Design review of a minibinder against flavodoxin/ferredoxin oxidoreductase subunit gamma

The binder covered a surface of flavodoxin/ferredoxin oxidoreductase subunit gamma built around a strand rich in aromatic residues, with helices on one side and loops on the other. All structures and outcomes described here came from a structure prediction model, and real binding may differ.

Target sequence: MLNEIICAGFGGQGVLTAGKIIMYVAYKAEKKITWFPSYGNEMRGGSANCNVVVSDEKIANPCVKNPDILLGMNSVSVDKYESLMKKNGYMFVNESLVSKDRKYREDINVIRVPVTEIAQNLGNEKAANICMLGAMVKNLDLFTKEEFENGMCEYFENQGKGKFNSKNVEAFEAGYDYE

Starting binder sequence: HMSDEEIIKEMSKLYMEISELLNEKDSRKLQREYFEMIQKMQGLPLEEQLKILKKMLKEVKAN

Modelled complex:
């Protein structure tokens, strides 16, 4: 199994953290894994992205040019990466920040979740990235719900932030359960 | 003294080089160290992050 993932959005949306959580969970599942941020004019506009590759086999190239999976947290990121996605790939779109009228490629799977609004309604605005991870886990066979939740909680415990894990799980499950 | 743009370019190169070497070496120990180092850099000034990445590259090359 090989999954080439880009997490992209505004710098304050925790897209790098989303990729680090994926990396940690994949590491705990004994997968081959690469992670690195892609910096550029994103620093000036507040944009951020990272590349995550997860595989059962040796990874040939850590650079993600044509992602299988995009976590697109804003319209700028969706506009930048949609045309680069592999056919049959999965694009997770933050519907809170991307027009409902936007048309998408017909050869990819588009999953729209208003993760910013969901996180705000939970009183946990900073967890929109975690909410999107919930949607990702629901719609892909990369990880089980329990596996990802446990790894995510451990990720934050290792940083001394385990006290926020009940809220983190709440946000994750809201994205996972979103219809 | 480097501009933020120059630091970012150099950091991108270092991340790519480290990632390629970690993949080639296929070592869970080095992968854990990479993850831990990334966690420690979180929130530091870019100049400090650059120093840590340079050190990490040397460590990966040596092991």

The 63-residue binder met this surface with two helices. Its first helix ran from the target's Y39 and R44, past F36, to I59 and P62. Its second lay against the target helix bearing K20, M23, Y24 and Y27. Every substitution was made in the binder, and each mutant was built from and compared with the working design, meaning the best so far, initially the starting sequence.

The first mutant combined Y15S and Q39F. Binder Y15 had rested against target W35, F36 and P37, while Q39 had hydrogen bonded to target Y155 and touched Q159. The mutant performed about as well as the working design in silico and was not kept. S15 reached only target P37, and F39 lay against target Y24, Y155 and N158. New aromatic packing on the second helix may have offset the loss on the first.

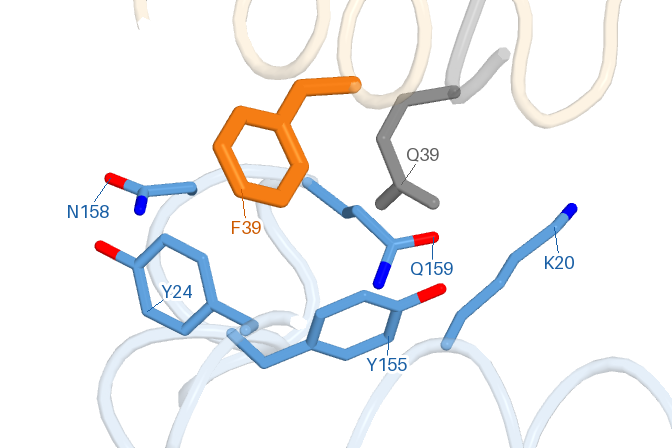
Q39F is shown near target Y24, Y155 and N158, with the old side chain in gray, the new one in orange and target residues in blue. Only one of the repeated predictions is pictured each time, with dashes for its possible hydrogen bonds; only those that persist from model to model count as bonds in the text.

R28H changed an arginine early in the second helix that had leaned on target Y27 and hydrogen bonded to its backbone. This mutant underperformed by a wide margin in silico. The model could no longer place the binder reliably. Histidine is shorter and usually neutral, so it probably could not reproduce arginine's reach to the target backbone.

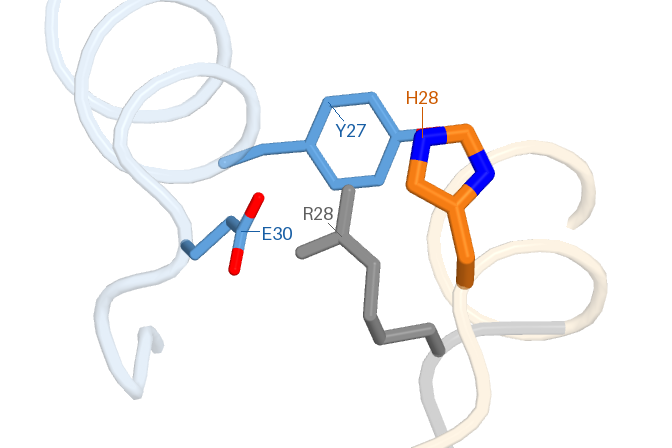
R28H is shown beside target Y27 and E30.

R28P replaced the same arginine, the partner of target Y27, with proline. In silico, it greatly underperformed the working design. No dependable binding arrangement emerged. Proline cannot donate a hydrogen bond and restricts the backbone, though the similar result with histidine suggested that losing arginine was explanation enough.

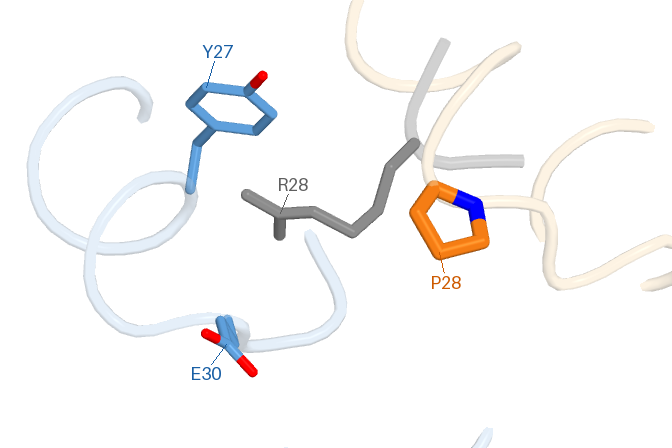
R28P is shown beside target Y27 and E30.

E20G and Y34W were made together. Binder E20 had touched target P62, and Y34 had hydrogen bonded to the backbone of target W35. The pair underperformed in silico. G20 made no lasting contact, and W34 only grazed target W35. Losing the tyrosine hydroxyl could have been responsible, as could glycine's tendency to loosen a helix.

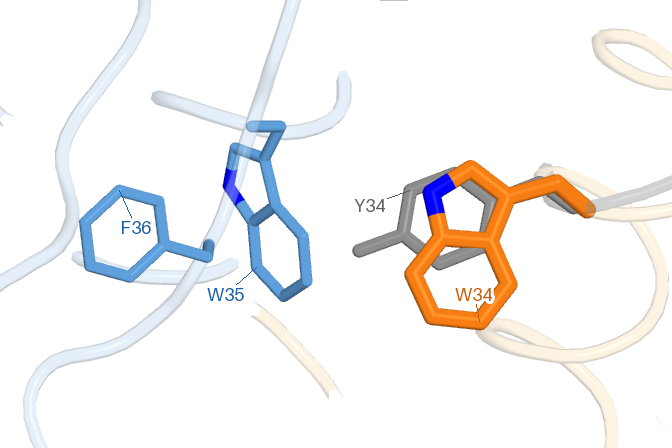
Y34W is shown with target W35 and F36.

The next mutant paired R28K with I38A. Binder R28 had held the backbone of target Y27, and I38 had nestled against target K20 and W35. The result heavily underperformed in silico, and the binder's position became uncertain. Keeping a positive charge at position 28 did not suffice in this pairing, but alanine also removed hydrophobic bulk, so lysine could not be judged separately.

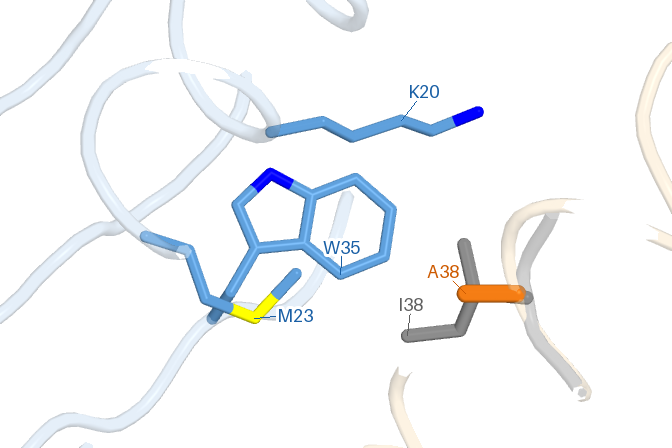
I38A is shown near target K20, M23 and W35, with the mutant laid onto the earlier design's pose.

S12G and D26S altered a serine that had brushed target Y39 and an aspartate, in the loop between the binder's helices, that had formed a salt bridge with target K32. Together they underperformed severely in silico. The model found no convincing placement for the binder. Removing the charge pair and making the first helix more flexible were both plausible causes.

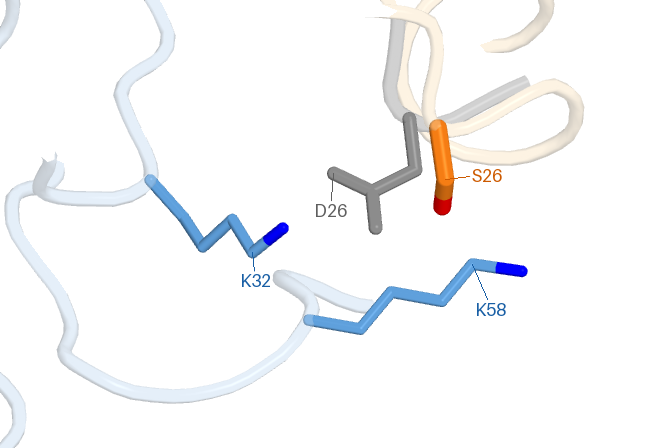
D26S is shown with target K32 and K58.

R32Q and Y34N both fell in the second helix. Binder R32 had lain against target Y27 and hydrogen bonded to it, while Y34 had bonded to the backbone of target W35. This mutant underperformed the working design in silico, and its contacts could not be assigned with confidence. Both amides can form hydrogen bonds, but they may have been too short to reach the original partners.

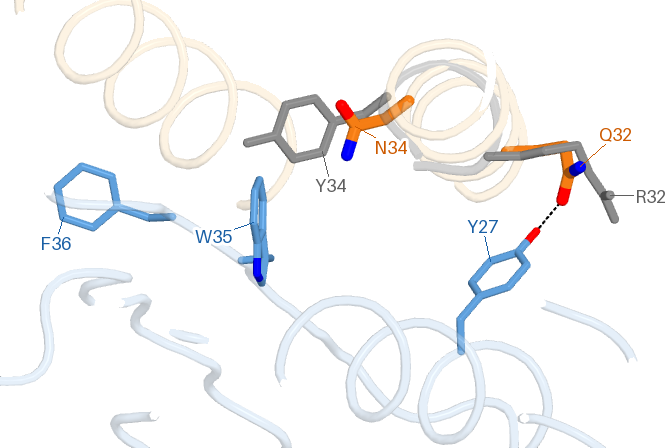
R32Q and Y34N are shown with target Y27, W35 and F36.

I8L and S19A both fell in the first helix. Binder I8 had touched target Y39 and M43, and S19 had sat against target P62. The mutant outperformed by a wide margin in silico and became the working design. L8 stayed on target Y39, while A19 met target F36. Elsewhere, binder S12 gained a hydrogen bond to the backbone of target Y39, and binder Y34 settled against target W35. Alanine favors helices and suits a nonpolar neighbor, and leucine may have let the helix seat differently, but their contributions were not separated here.

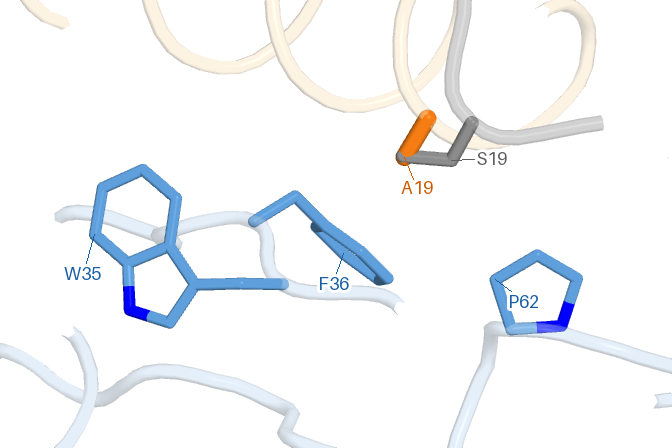
S19A is shown with target W35, F36 and P62.

E5D and L8I shortened a glutamate that now only skimmed target R44 and restored isoleucine where leucine had touched target Y39. In silico, the combination underperformed. D5 made marginal contact with target M43, and I8 still met target Y39, but the hydrogen bond from binder S12 to that residue's backbone disappeared. The bond had arrived with leucine and left with isoleucine, hinting that a side chain branched close to the backbone fitted position 8 less well, although E5D may also have contributed.

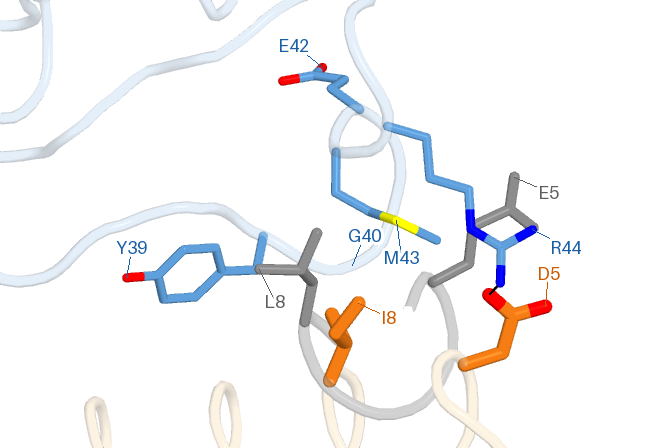
L8I and E5D are shown near target Y39, M43 and R44.

F35I replaced a ring in the second helix that had contacted target M23, Y24 and Y155. This single substitution outperformed in silico and was carried into the working design. I35 lay against target M23 and Y27, and neighboring binder Y34 also came into contact with M23. The smaller hydrophobic side chain probably let the two helices, binder and target, fit together more snugly.

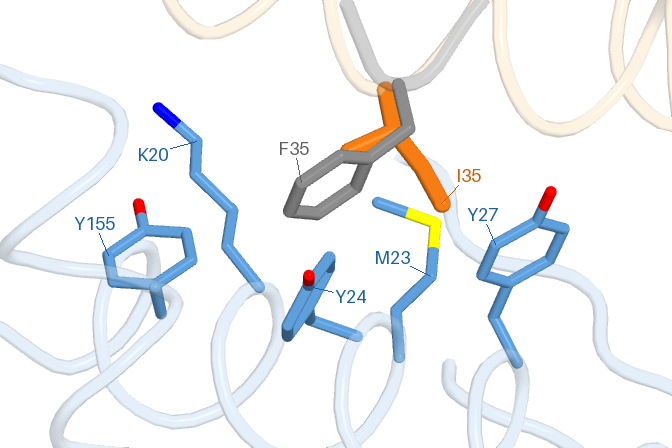
F35I is shown among target M23, Y24, Y27 and Y155.

S12I was combined with R28V. Binder S12 had touched target Y39 and bonded to its backbone, while R28 had bonded to the backbone of target Y27 and contacted both Y27 and E30. The mutant greatly underperformed in silico, leaving no trustworthy model of the complex. Neither new side chain can form hydrogen bonds, so polar anchors were probably lost at both ends of the site.

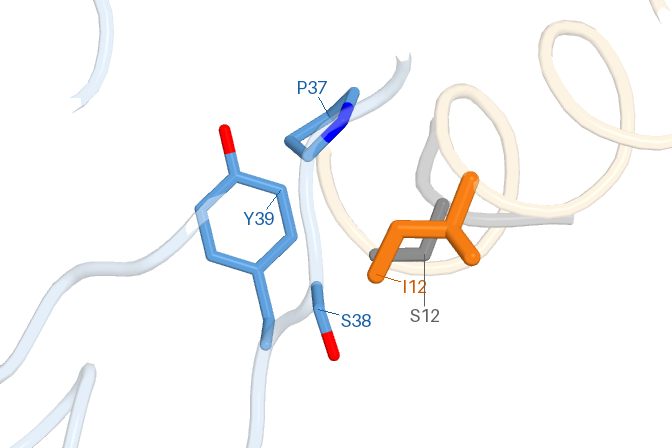
S12I is shown with target P37, S38 and Y39.

L8N and E20V changed the binder residues resting on target Y39 and P62, respectively. Performance in silico was essentially unchanged, and the working design stayed as it was. N8 and V20 each kept the same partner, and binder N23 also reached target P62. Both positions seemed to tolerate a change in polarity, unless opposing effects cancelled.

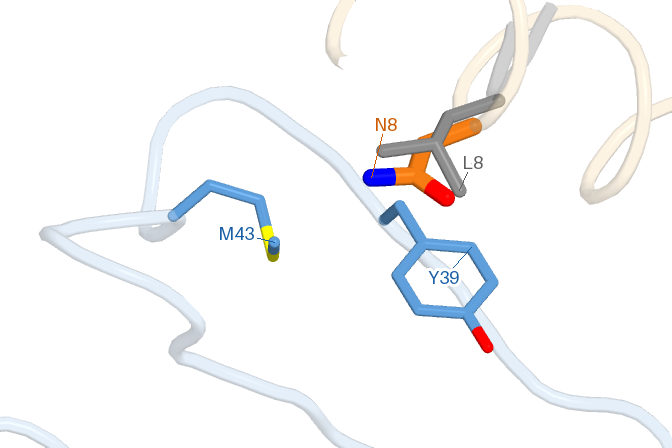
L8N is shown with target Y39 and M43.

S12Y and I35Y put tyrosines where serine had bonded to the backbone of target Y39 and isoleucine had touched target M23 and Y27. They underperformed the working design by a large margin in silico. Y12 lay against target F36 and S38 without the backbone bond, and Y35 took up the partners of the earlier phenylalanine, target M23, Y24 and Y155. Binder A19 lost its packing with target F36, as did binder Y34 with target W35, suggesting that one or both rings had nudged the helices out of place.

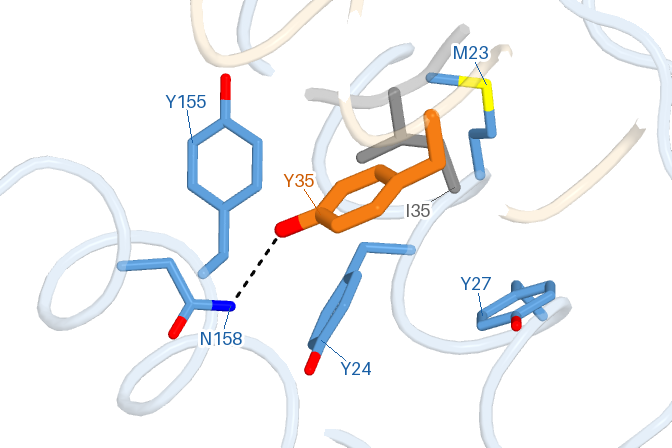
I35Y is shown among target M23, Y24, Y27 and Y155.

D26Y and R28M replaced the aspartate paired with target K32 and the arginine engaged with target Y27 and E30. In silico, this mutant underperformed sharply. Y26 still touched target K32 but could not form a salt bridge, and M28 found no consistent partner. Binder Q31 also lost contact with target I33. This end of the site appeared to need charge and hydrogen bonding that bulk could not replace.

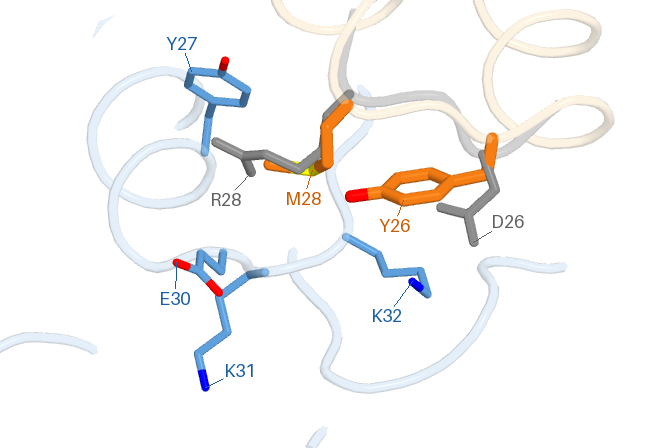
D26Y and R28M are shown with target Y27, E30, K31 and K32.

S12E was paired with N23A. Binder S12 had bonded to the backbone of target Y39, while N23 had touched target T34 and I59 and bonded to the latter's backbone. The mutant outperformed in silico and became the working design. E12 hydrogen bonded to target S38 and to the backbone of Y39 and G40. A23 gave up its bond but stayed against target I59, while target K58 gained a backbone hydrogen bond with binder E24 and a contact with binder D26. A carboxylate is well suited to accepting bonds from a loop's backbone amides, which may explain the gain, though the closer fit around alanine could also have helped.

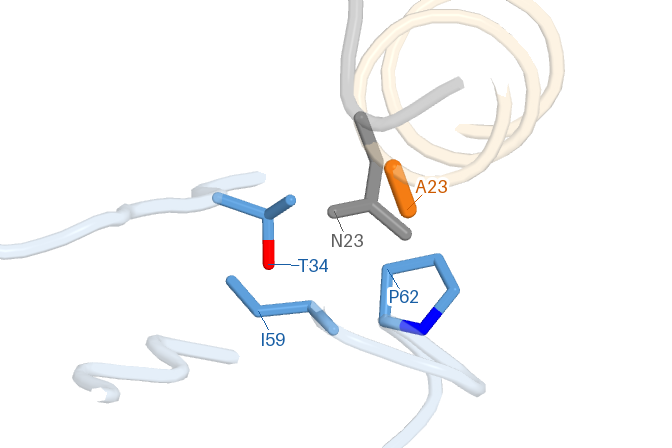
N23A is shown with target T34, I59 and P62.

That mutant was the best design overall, carrying I8L, S12E, S19A, N23A and F35I. It far outperformed the starting design in silico, and its interface was predicted with confidence.

Final binder sequence: HMSDEEILKEMEKLYMEIAELLAEKDSRKLQREYIEMIQKMQGLPLEEQLKILKKMLKEVKAN

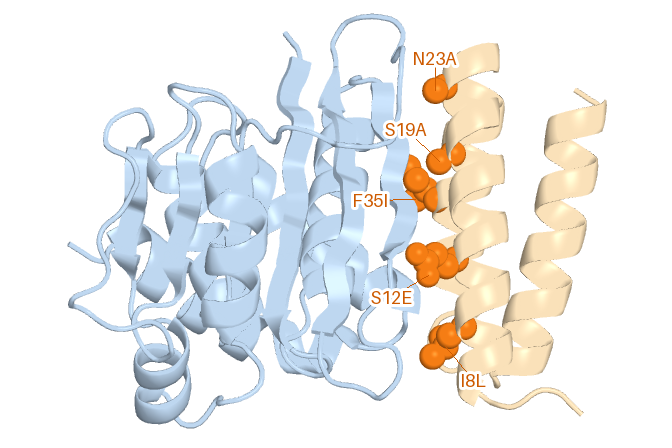
The final complex is shown with the target in pale blue, the binder in pale orange and the side chains that differ from the start as orange spheres.

The predictions favored a binder with polar anchors at both ends and compact nonpolar side chains between them. At one end, binder R28 bonded to the backbone of target Y27 and K31 and formed a salt bridge with E30, while binder D26 paired with target K32. At the other, binder E12 engaged target S38 through G40, with binder L8 nearby on Y39. In between, the favored residues were alanine at position 19 against target F36 and P62, alanine at 23 against target I59, and isoleucine at 35 against target M23, Y24, Y27 and I33. The best design also kept Y34 for its bond to the backbone of target W35, and I38 against target K20 and W35.

The evidence was clearest for R28 and I35, which were tested by single substitutions, while the other preferences rested on paired changes. Within that limit, the predictions argued against replacing R28, removing the charge at 26, exchanging Y34, placing an aromatic ring at 35, putting a bulky uncharged residue at 12, or introducing glycine into the first helix.